Design review of an antibody Fv against a RecA/RadA family phage recombinase

The target was a protein from Methanococcus maripaludis described as a RecA/RadA family phage recombinase, possibly a single domain of it. The site was a patch of strands and loops that mixed charged, polar and nonpolar residues.

Target sequence: MSVPPISGTLPTAQAPNTLVQLSSGNIVPATAGTTPVIQGILSPSGTKDEDGNIAAGTMANMEWFGVQIVKIKDGETIVAGDLINADPTTFEAIKDNVNGVFEVVRVRGSYADVWFK

Starting Fv: VH: DVQLQESGPSLVKPSQTLSLTCSVTGDSIDSNAWSWIRKFPGNRLEYMGYVMLSGFLGYNPSLKSRISITRDTSKNQYYLDLNSVTTEDTATYYCANFNLEYWGQGTLVTVSA VL: DIVLTQSPATLSVTPGNSVSLSCRASQSVRSDLHWYQQKSHESPRLLIKAASTRMSGIPSRFSGSGSGTDFTLSINSVETEDFGMYFCQQNYDNPFTFGGGTKLEIK

Predicted structure:
Amino acid sequence: MSVPPISGTLPTAQAPNTLVQLSSGNIVPATAGTTPVIQGILSPSGTKDEDGNIAAGTMANMEWFGVQIVKIKDGETIVAGDLINADPTTFEAIKDNVNGVFEVVRVRGSYADVWFK
Amino acid sequence: DVQLQESGPSLVKPSQTLSLTCSVTGDSIDSNAWSWIRKFPGNRLEYMGYVMLSGFLGYNPSLKSRISITRDTSKNQYYLDLNSVTTEDTATYYCANFNLEYWGQGTLVTVSA
Amino acid sequence: DIVLTQSPATLSVTPGNSVSLSCRASQSVRSDLHWYQQKSHESPRLLIKAASTRMSGIPSRFSGSGSGTDFTLSINSVETEDFGMYFCQQNYDNPFTFGGGTKLEIK
Repeated sequence: MSVPPISGTLPTAQAPNTLVQLSSGNIVPATAGTTPVIQGILSPSGTKDEDGNIAAGTMANMEWFGVQIVKIKDGETIVAGDLINADPTTFEAIKDNVNGVFEVVRVRGSYADVWFK
Repeated sequence: DVQLQESGPSLVKPSQTLSLTCSVTGDSIDSNAWSWIRKFPGNRLEYMGYVMLSGFLGYNPSLKSRISITRDTSKNQYYLDLNSVTTEDTATYYCANFNLEYWGQGTLVTVSA
Repeated sequence: DIVLTQSPATLSVTPGNSVSLSCRASQSVRSDLHWYQQKSHESPRLLIKAASTRMSGIPSRFSGSGSGTDFTLSINSVETEDFGMYFCQQNYDNPFTFGGGTKLEIK
């Protein structure tokens, strides 16, 4: 029923609920652009630094399957049924029905419920 | 290669339901999002609606009360039903993927008494 | 609804000359603007996606530019096979919409 998150070292601090991928066993920011590489979200369950980010150099978790909560970049007009990509600076969700990979199933304020299949 | 083919009647009477099938080969129906488009006489194109992998439906609001898009993954097909047609629904109907890269051949449907 | 206005409605051109086709959106579609060619009795063919990305198999004489609300399809050295209808299309907001088309015809 539930799928466990994937654990890995987070070399660079990153906000929870933002988009990530795996690289050599590390959790790193998603690749944005026309050929995105997005594998999941950074779990909010990790150790946070003073800025509220998941702390650099700690063991973190990637949620990679099912419906996950993704922070929407400020200014986006995302609705259910849109596809999303990663913002190249914040790695938050941006609307991208052209190059987007994952479907938004629901919007809740500044967060999207995104289906990772 | 992905291929799409429309099938269904070429003539429908006013007030009836227009029903079309899109058969998909070269891809699984549940691996993509799929759409219906029509072209009216006079070269006007209309994006009628789409179905996402999740089953979410994005209908053109101008058709919302009359359009239904459904899927059958076991047959690798998806369908268009358009209720209560009038002669203004006479058009060539195309199935296509969500991003309109792969198109069927199109099928002309005439609505006439 | 986002309205796409294509101009001109008809372009008459002698083969070998270059043309530009305009598509203007009623509000920003960012780069989610696509160009299609449709010849008589054929299905539309995607030429340019996302304003400027030419699809595989499309001749290099086709190019797209623009973002936001103003978009251009350019055809350098038009060939006889290029005559037909050209449509722009946006998939930024539902309902997704097409422009009214530009007919490219021999002069």

Numbering is sequential along each chain. All structures and outcomes here were predicted by computation, and none was checked in the laboratory.

At the start, the heavy chain lay against target Ala80, Gly81, Leu83, Glu103, Trp115 and Lys117, and also reached Asn97. The light chain faced target Glu76 and the stretch from Lys95 to Val98. Each variant was compared with the parent sequence, meaning the best design at that point.

1. With heavy-chain L53Y/F56M, the modelled interface deteriorated sharply. In the parent, heavy-chain Leu53 rested against target Lys117, and Phe56 covered target Ala80 and Gly81. Such small residues leave backbone exposed, which may suit a flat ring better than a flexible methionine. The variant could not be placed reliably on the target, however, and neither swap could be singled out.

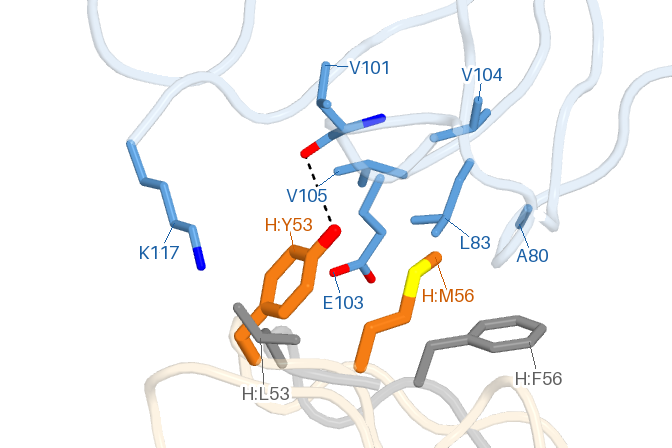
Heavy-chain L53Y/F56M near target Ala80, Glu103 and Lys117, with old side chains in gray, new ones in orange and target residues in blue. Here and below, any dashes link polar atoms that lie close in one sampled model; the discussion ignores those that don't recur across predictions.

2. Heavy-chain S54D with light-chain D32E was predicted to bind far more weakly. Heavy-chain Ser54 had hydrogen-bonded to target Glu103 through both backbone and side chain, while light-chain Asp32 already sat near target Asp96. No dependable binding arrangement emerged. Charge repulsion was a plausible cause, since the swaps put a new acid beside one target carboxylate and lengthened an acid beside another.

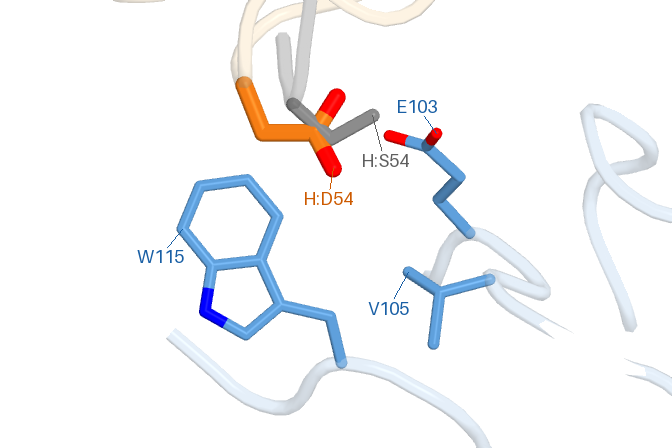
Heavy-chain S54D, with the variant laid onto the parent's pose, beside target Glu103, Val105 and Trp115.

3. Light-chain K49R/F96V made the modelled interface much worse. The framework residue Lys49 had only grazed target Asn99, and light-chain Phe96 had only grazed target Asn97. The variant's position on the target was uncertain, and those marginal contacts did not explain so large a loss.

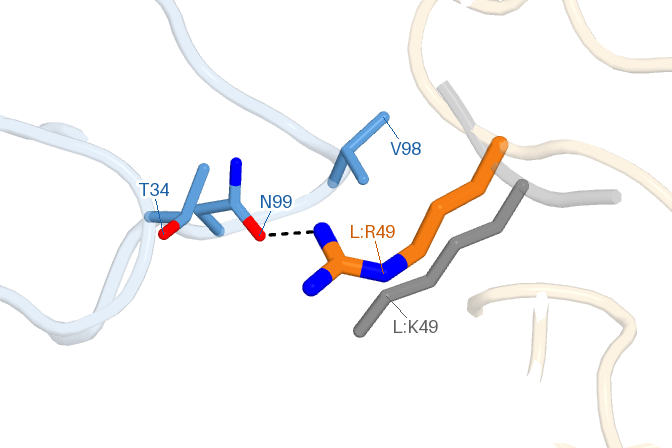
Light-chain K49R beside target Thr34, Val98 and Asn99.

4. For heavy-chain F56S/N99V, predicted binding was much weaker. Serine removed the ring that had covered target Ala80 and Gly81, and valine replaced an asparagine at the fringe of target Asn97 and Val98. Losing the ring's surface may have mattered, but the complex was too uncertain to show any new contacts.

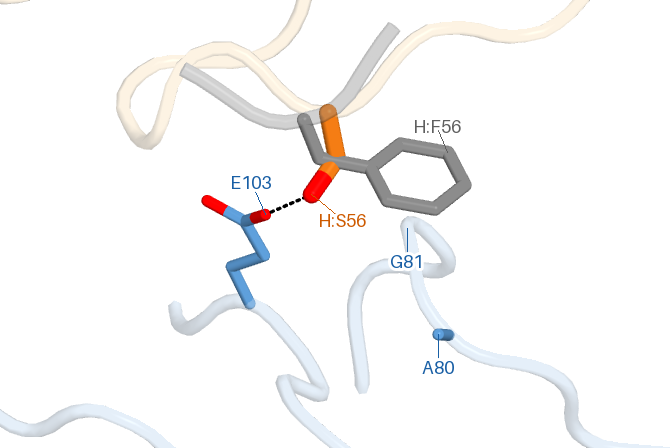
Heavy-chain F56S with target Ala80, Gly81 and Glu103.

5. Light-chain D32M/Y92F improved the modelled interface and became the parent sequence. Asp32 had touched target Val98 while sitting near the like charge of Asp96, whereas the neutral Met32 lay along target Lys95, Asp96 and Val98. Phe92 kept the tyrosine's packing and backbone hydrogen bond with target Lys95, and light-chain Arg30 gained a bond to that lysine's backbone. Relief of repulsion and broader packing could have helped, although the effect of removing the tyrosine hydroxyl was not separated from them.

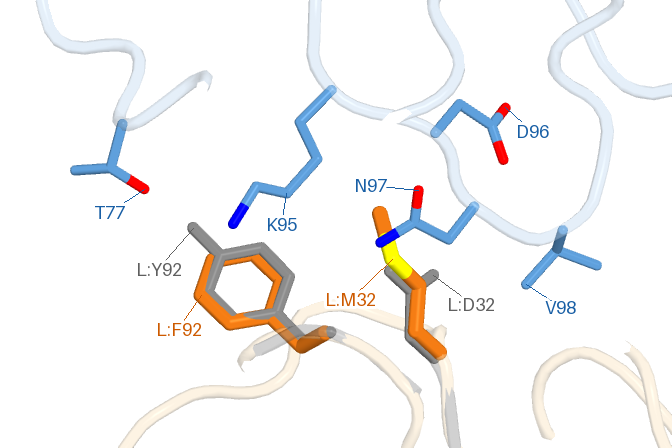
Light-chain D32M/Y92F against target Thr77 and Lys95 through Val98.

6. Pairing heavy-chain F56R with light-chain D93G caused a steep deterioration of the modelled interface. The swaps took away both the ring over target Ala80 and Gly81 and the salt bridge from light-chain Asp93 to target Lys95. Glycine may also have loosened the third light-chain loop, but there was no trustworthy structure in which to check this.

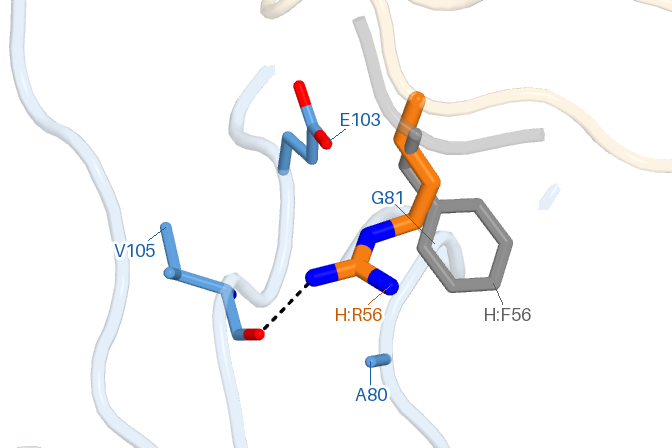
Heavy-chain F56R near target Ala80, Gly81, Glu103 and Val105.

7. Heavy-chain F56Y/F98R was predicted to bind more tightly, and both swaps were carried forward. Tyr56 retained the ring contact with target Ala80 and Gly81 and added a hydrogen bond to the Ala80 backbone. Phe98 had leaned on target Leu83 and Asn97, while Arg98 hydrogen-bonded to Asn97 and the Gly81 backbone. Elsewhere, heavy-chain Asn99 gained a bond to the target Asn97 backbone, and light-chain Arg30 lost its bond to target Lys95. Both new side chains offered donors to exposed target backbone, so either could have driven the gain.

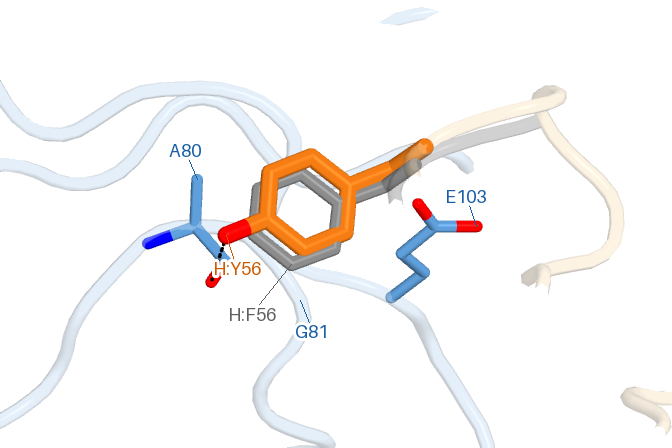
Heavy-chain F56Y with target Ala80, Gly81 and Glu103.

8. The modelled interface deteriorated with heavy-chain M52F/L53Y. Phe52 added target Gly81 to the methionine's contacts with Leu83 and Glu103. Tyr53 lay against target Glu103, Trp115 and Lys117, which the leucine by now only skirted, and bonded to the Glu103 backbone. Further contacts appeared elsewhere, but heavy-chain Ser54 lost its backbone bond to target Glu103, and light-chain His34 came away from target Val98. The larger rings may have shifted the loop at a cost that the added contacts did not repay.

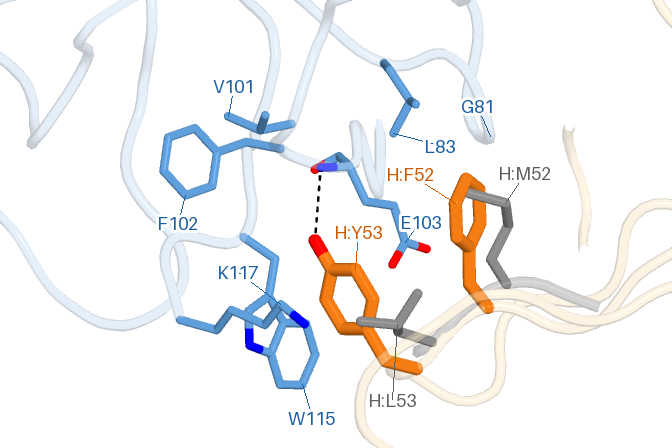
Heavy-chain M52F/L53Y among target Gly81, Leu83, Glu103, Trp115 and Lys117.

9. Heavy-chain S54V with light-chain F92T gave far weaker predicted binding. Valine lacked the hydroxyl that Ser54 had offered target Glu103, and threonine lacked the ring that Phe92 had laid against target Lys95. Both are branched near the backbone and might also have disturbed the main-chain hydrogen bonds at these positions. The variant had no well-defined placement.

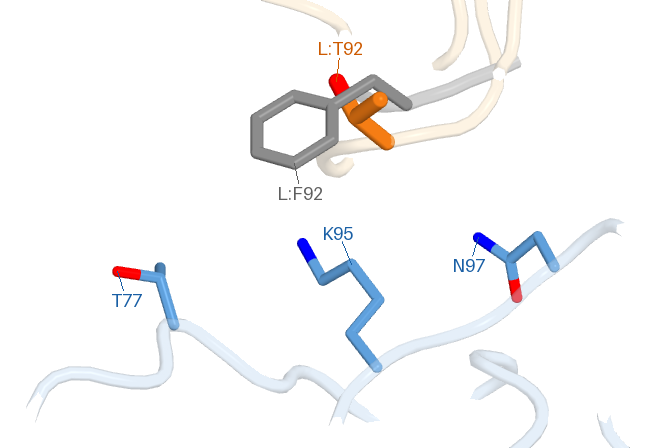
Light-chain F92T beside target Thr77, Lys95 and Asn97.

10. Heavy-chain L53M/S54R was predicted to bind more weakly. Met53 remained peripheral, just brushing target Glu103. Arg54 still touched target Trp115, but it lost the serine's hydrogen bonds to Glu103 and formed no salt bridge in their place. This suggested that a short donor fitted here better than a long one, even one of complementary charge.

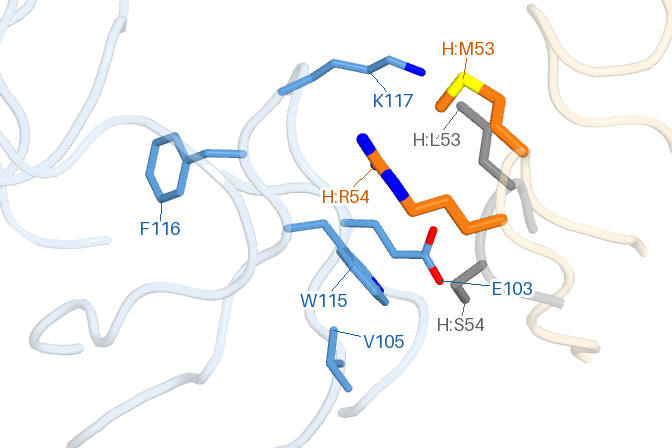
Heavy-chain L53M/S54R near target Glu103, Trp115 and Lys117.

11. Combining heavy-chain Y56A with light-chain D93E worsened the modelled interface. Ala56 gave up the packing and hydrogen bonding at target Ala80 and Gly81, leaving only a faint contact with Glu103. Glu93 kept the negative charge but no longer formed the salt bridge to target Lys95, so that pairing appeared to depend on side-chain length. Either loss could have accounted for the result.

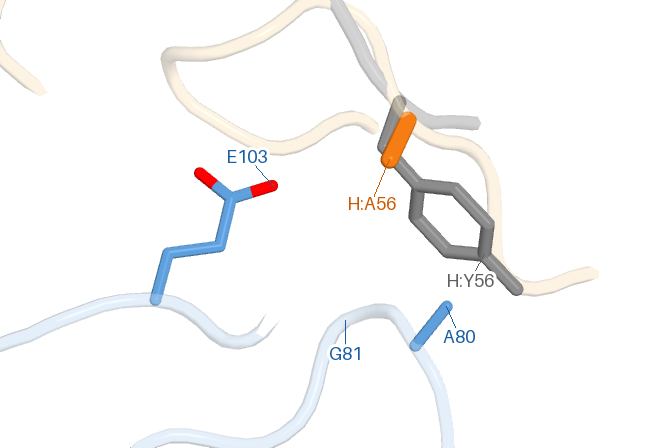
Heavy-chain Y56A with target Ala80, Gly81 and Glu103.

12. Heavy-chain L53P with light-chain M32D left predicted binding essentially unchanged, and the parent sequence was retained. Pro53, like leucine, stayed at the edge of target Glu103, Trp115 and Lys117. Asp32 kept contact with target Val98 but gave up the methionine's wider packing and restored the like charge near Asp96. Unless proline compensated, Met32 mattered less than its contacts implied.

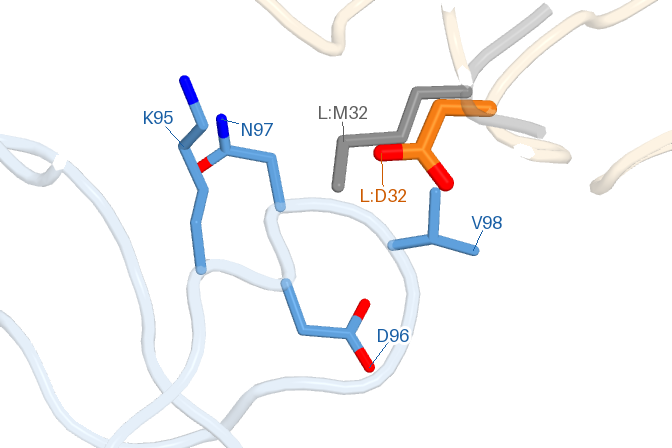
Light-chain M32D facing target Lys95, Asp96, Asn97 and Val98.

13. With heavy-chain Y50Q/S54Y, the modelled interface deteriorated greatly. Gln50 lost the tyrosine's slight contact with target Gly81. Tyr54 kept the backbone bond to target Glu103 and lay against Val105 and Trp115, but the side-chain bond was gone. Heavy-chain Arg98 gained contact with target Leu83, while heavy-chain Tyr56 and Asn99 lost their bonds to target backbone and light-chain His34 left target Val98. These scattered losses suggested a disturbance reaching well beyond the swapped positions.

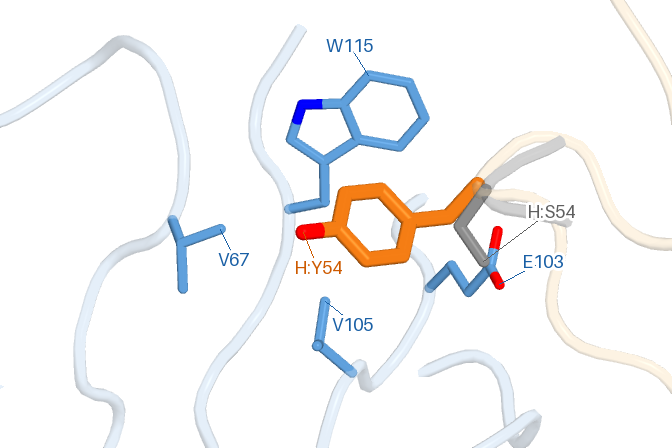
Heavy-chain S54Y near target Val67, Glu103, Val105 and Trp115.

14. Light-chain M32I/F92I was predicted to bind much more weakly. Met32 and Phe92 had both rested on target Lys95, with the methionine extending across Asp96 and Val98. Shorter, branched isoleucines may have been unable to reproduce that surface, although no credible complex was obtained to confirm it.

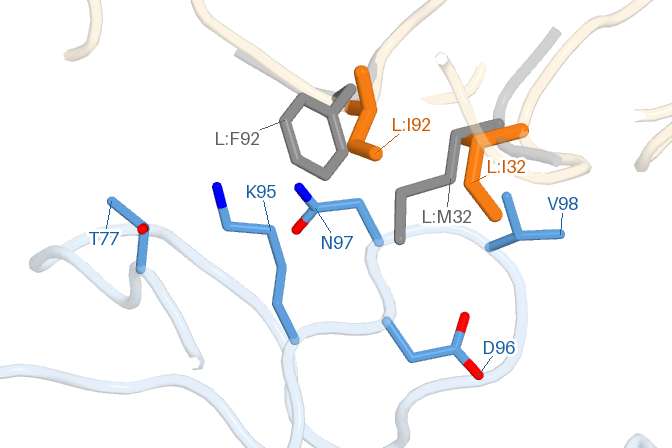
Light-chain M32I/F92I beside target Thr77 and Lys95 through Val98.

15. Heavy-chain Y50F/N99L improved the modelled interface and was adopted as the parent sequence. Phe50 made the same glancing contact with target Gly81 as tyrosine had. Leu99 lost the asparagine's hydrogen bond to the target Asn97 backbone and only brushed Asn97 and Val98, while light-chain His34 lost its packing with target Val98. The contacts did not explain the gain. The more hydrophobic residues might have settled better within the Fv itself.

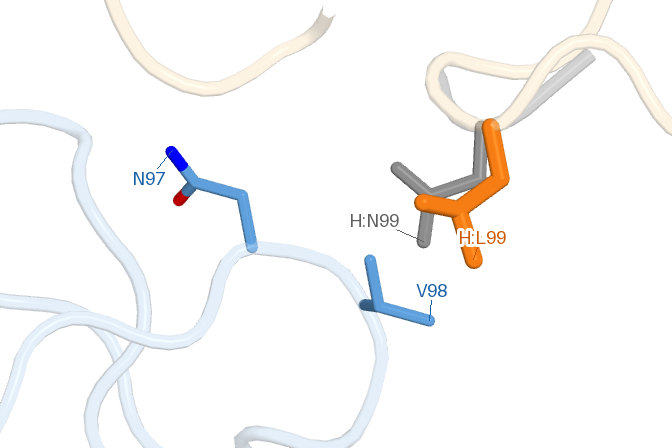
Heavy-chain N99L next to target Asn97 and Val98.

16. Predicted binding weakened with light-chain M32Q/F92Y. Met32 had spanned target Lys95 through Val98. Gln32 kept Asp96 and Val98 and bonded to the Asn97 backbone, but no longer reached Lys95. Tyr92 made the same contacts as phenylalanine, and light-chain His34 regained target Val98. The cost may have come from a polar amide replacing nonpolar packing, or from the returning hydroxyl at position 92, whose removal had accompanied the gain in variant 5.

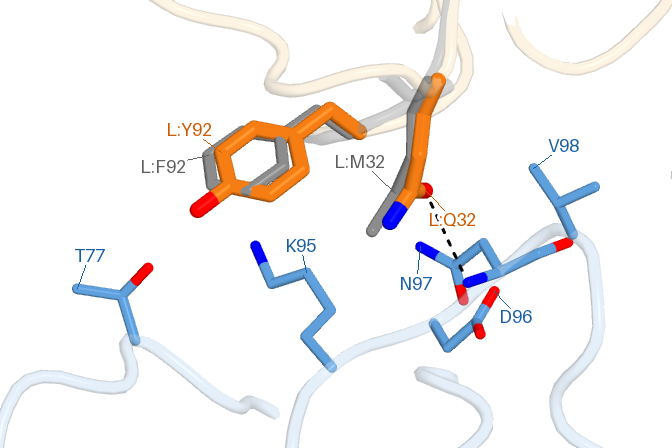
Light-chain M32Q/F92Y against target Thr77 and Lys95 through Val98.

The best design was variant 15, which carried heavy-chain Y50F/F56Y/F98R/N99L and light-chain D32M/Y92F. Its interface was modelled with confidence, and it was predicted to bind far more tightly than the starting Fv.

Final sequence: VH: DVQLQESGPSLVKPSQTLSLTCSVTGDSIDSNAWSWIRKFPGNRLEYMGFVMLSGYLGYNPSLKSRISITRDTSKNQYYLDLNSVTTEDTATYYCANRLLEYWGQGTLVTVSA VL: DIVLTQSPATLSVTPGNSVSLSCRASQSVRSMLHWYQQKSHESPRLLIKAASTRMSGIPSRFSGSGSGTDFTLSINSVETEDFGMYFCQQNFDNPFTFGGGTKLEIK

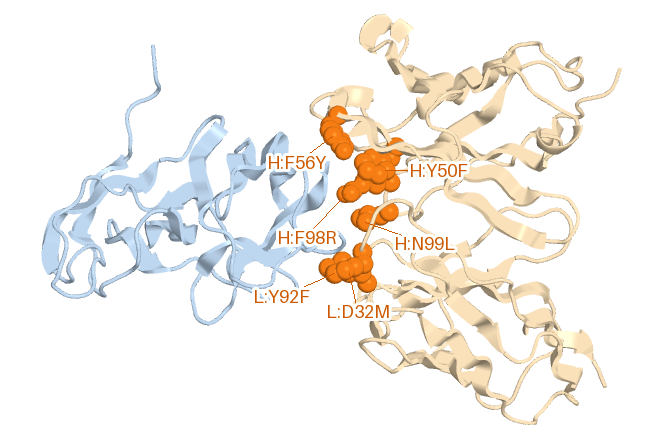
The whole final complex, with the target in pale blue, the binder in pale orange and side chains that differ from the start as orange spheres.

On the heavy chain, the predictions favored a small hydrogen-bond donor, serine, at position 54 facing target Glu103, with a flexible Met52 over target Leu83. They favored an aromatic ring at position 56 across target Ala80 and Gly81, best as tyrosine together with Arg98, so that both could bond to exposed backbone. Nonpolar Phe50 and Leu99 were preferred as a pair despite little target contact, and position 53 was peripheral.

On the light chain, the favored interface centered on target Lys95 through Val98. Phe92 supplied a ring and Asp93 a short acid for target Lys95, while the unvaried Asn91 and Arg30 held target Asn97 and Glu76, respectively. Light-chain Met32 covered this stretch well, though its own contribution remained uncertain.

The predictions disfavored variants that replaced heavy-chain Ser54, removed the ring at heavy-chain 56 or light-chain 92, altered light-chain Asp93, or put rings at both heavy-chain 52 and 53. Light-chain K49R/F96V also fared badly, so slight target contact did not make a position safe to change. Because every variant carried two swaps, these preferences were inferred from pairs and were best supported where they recurred.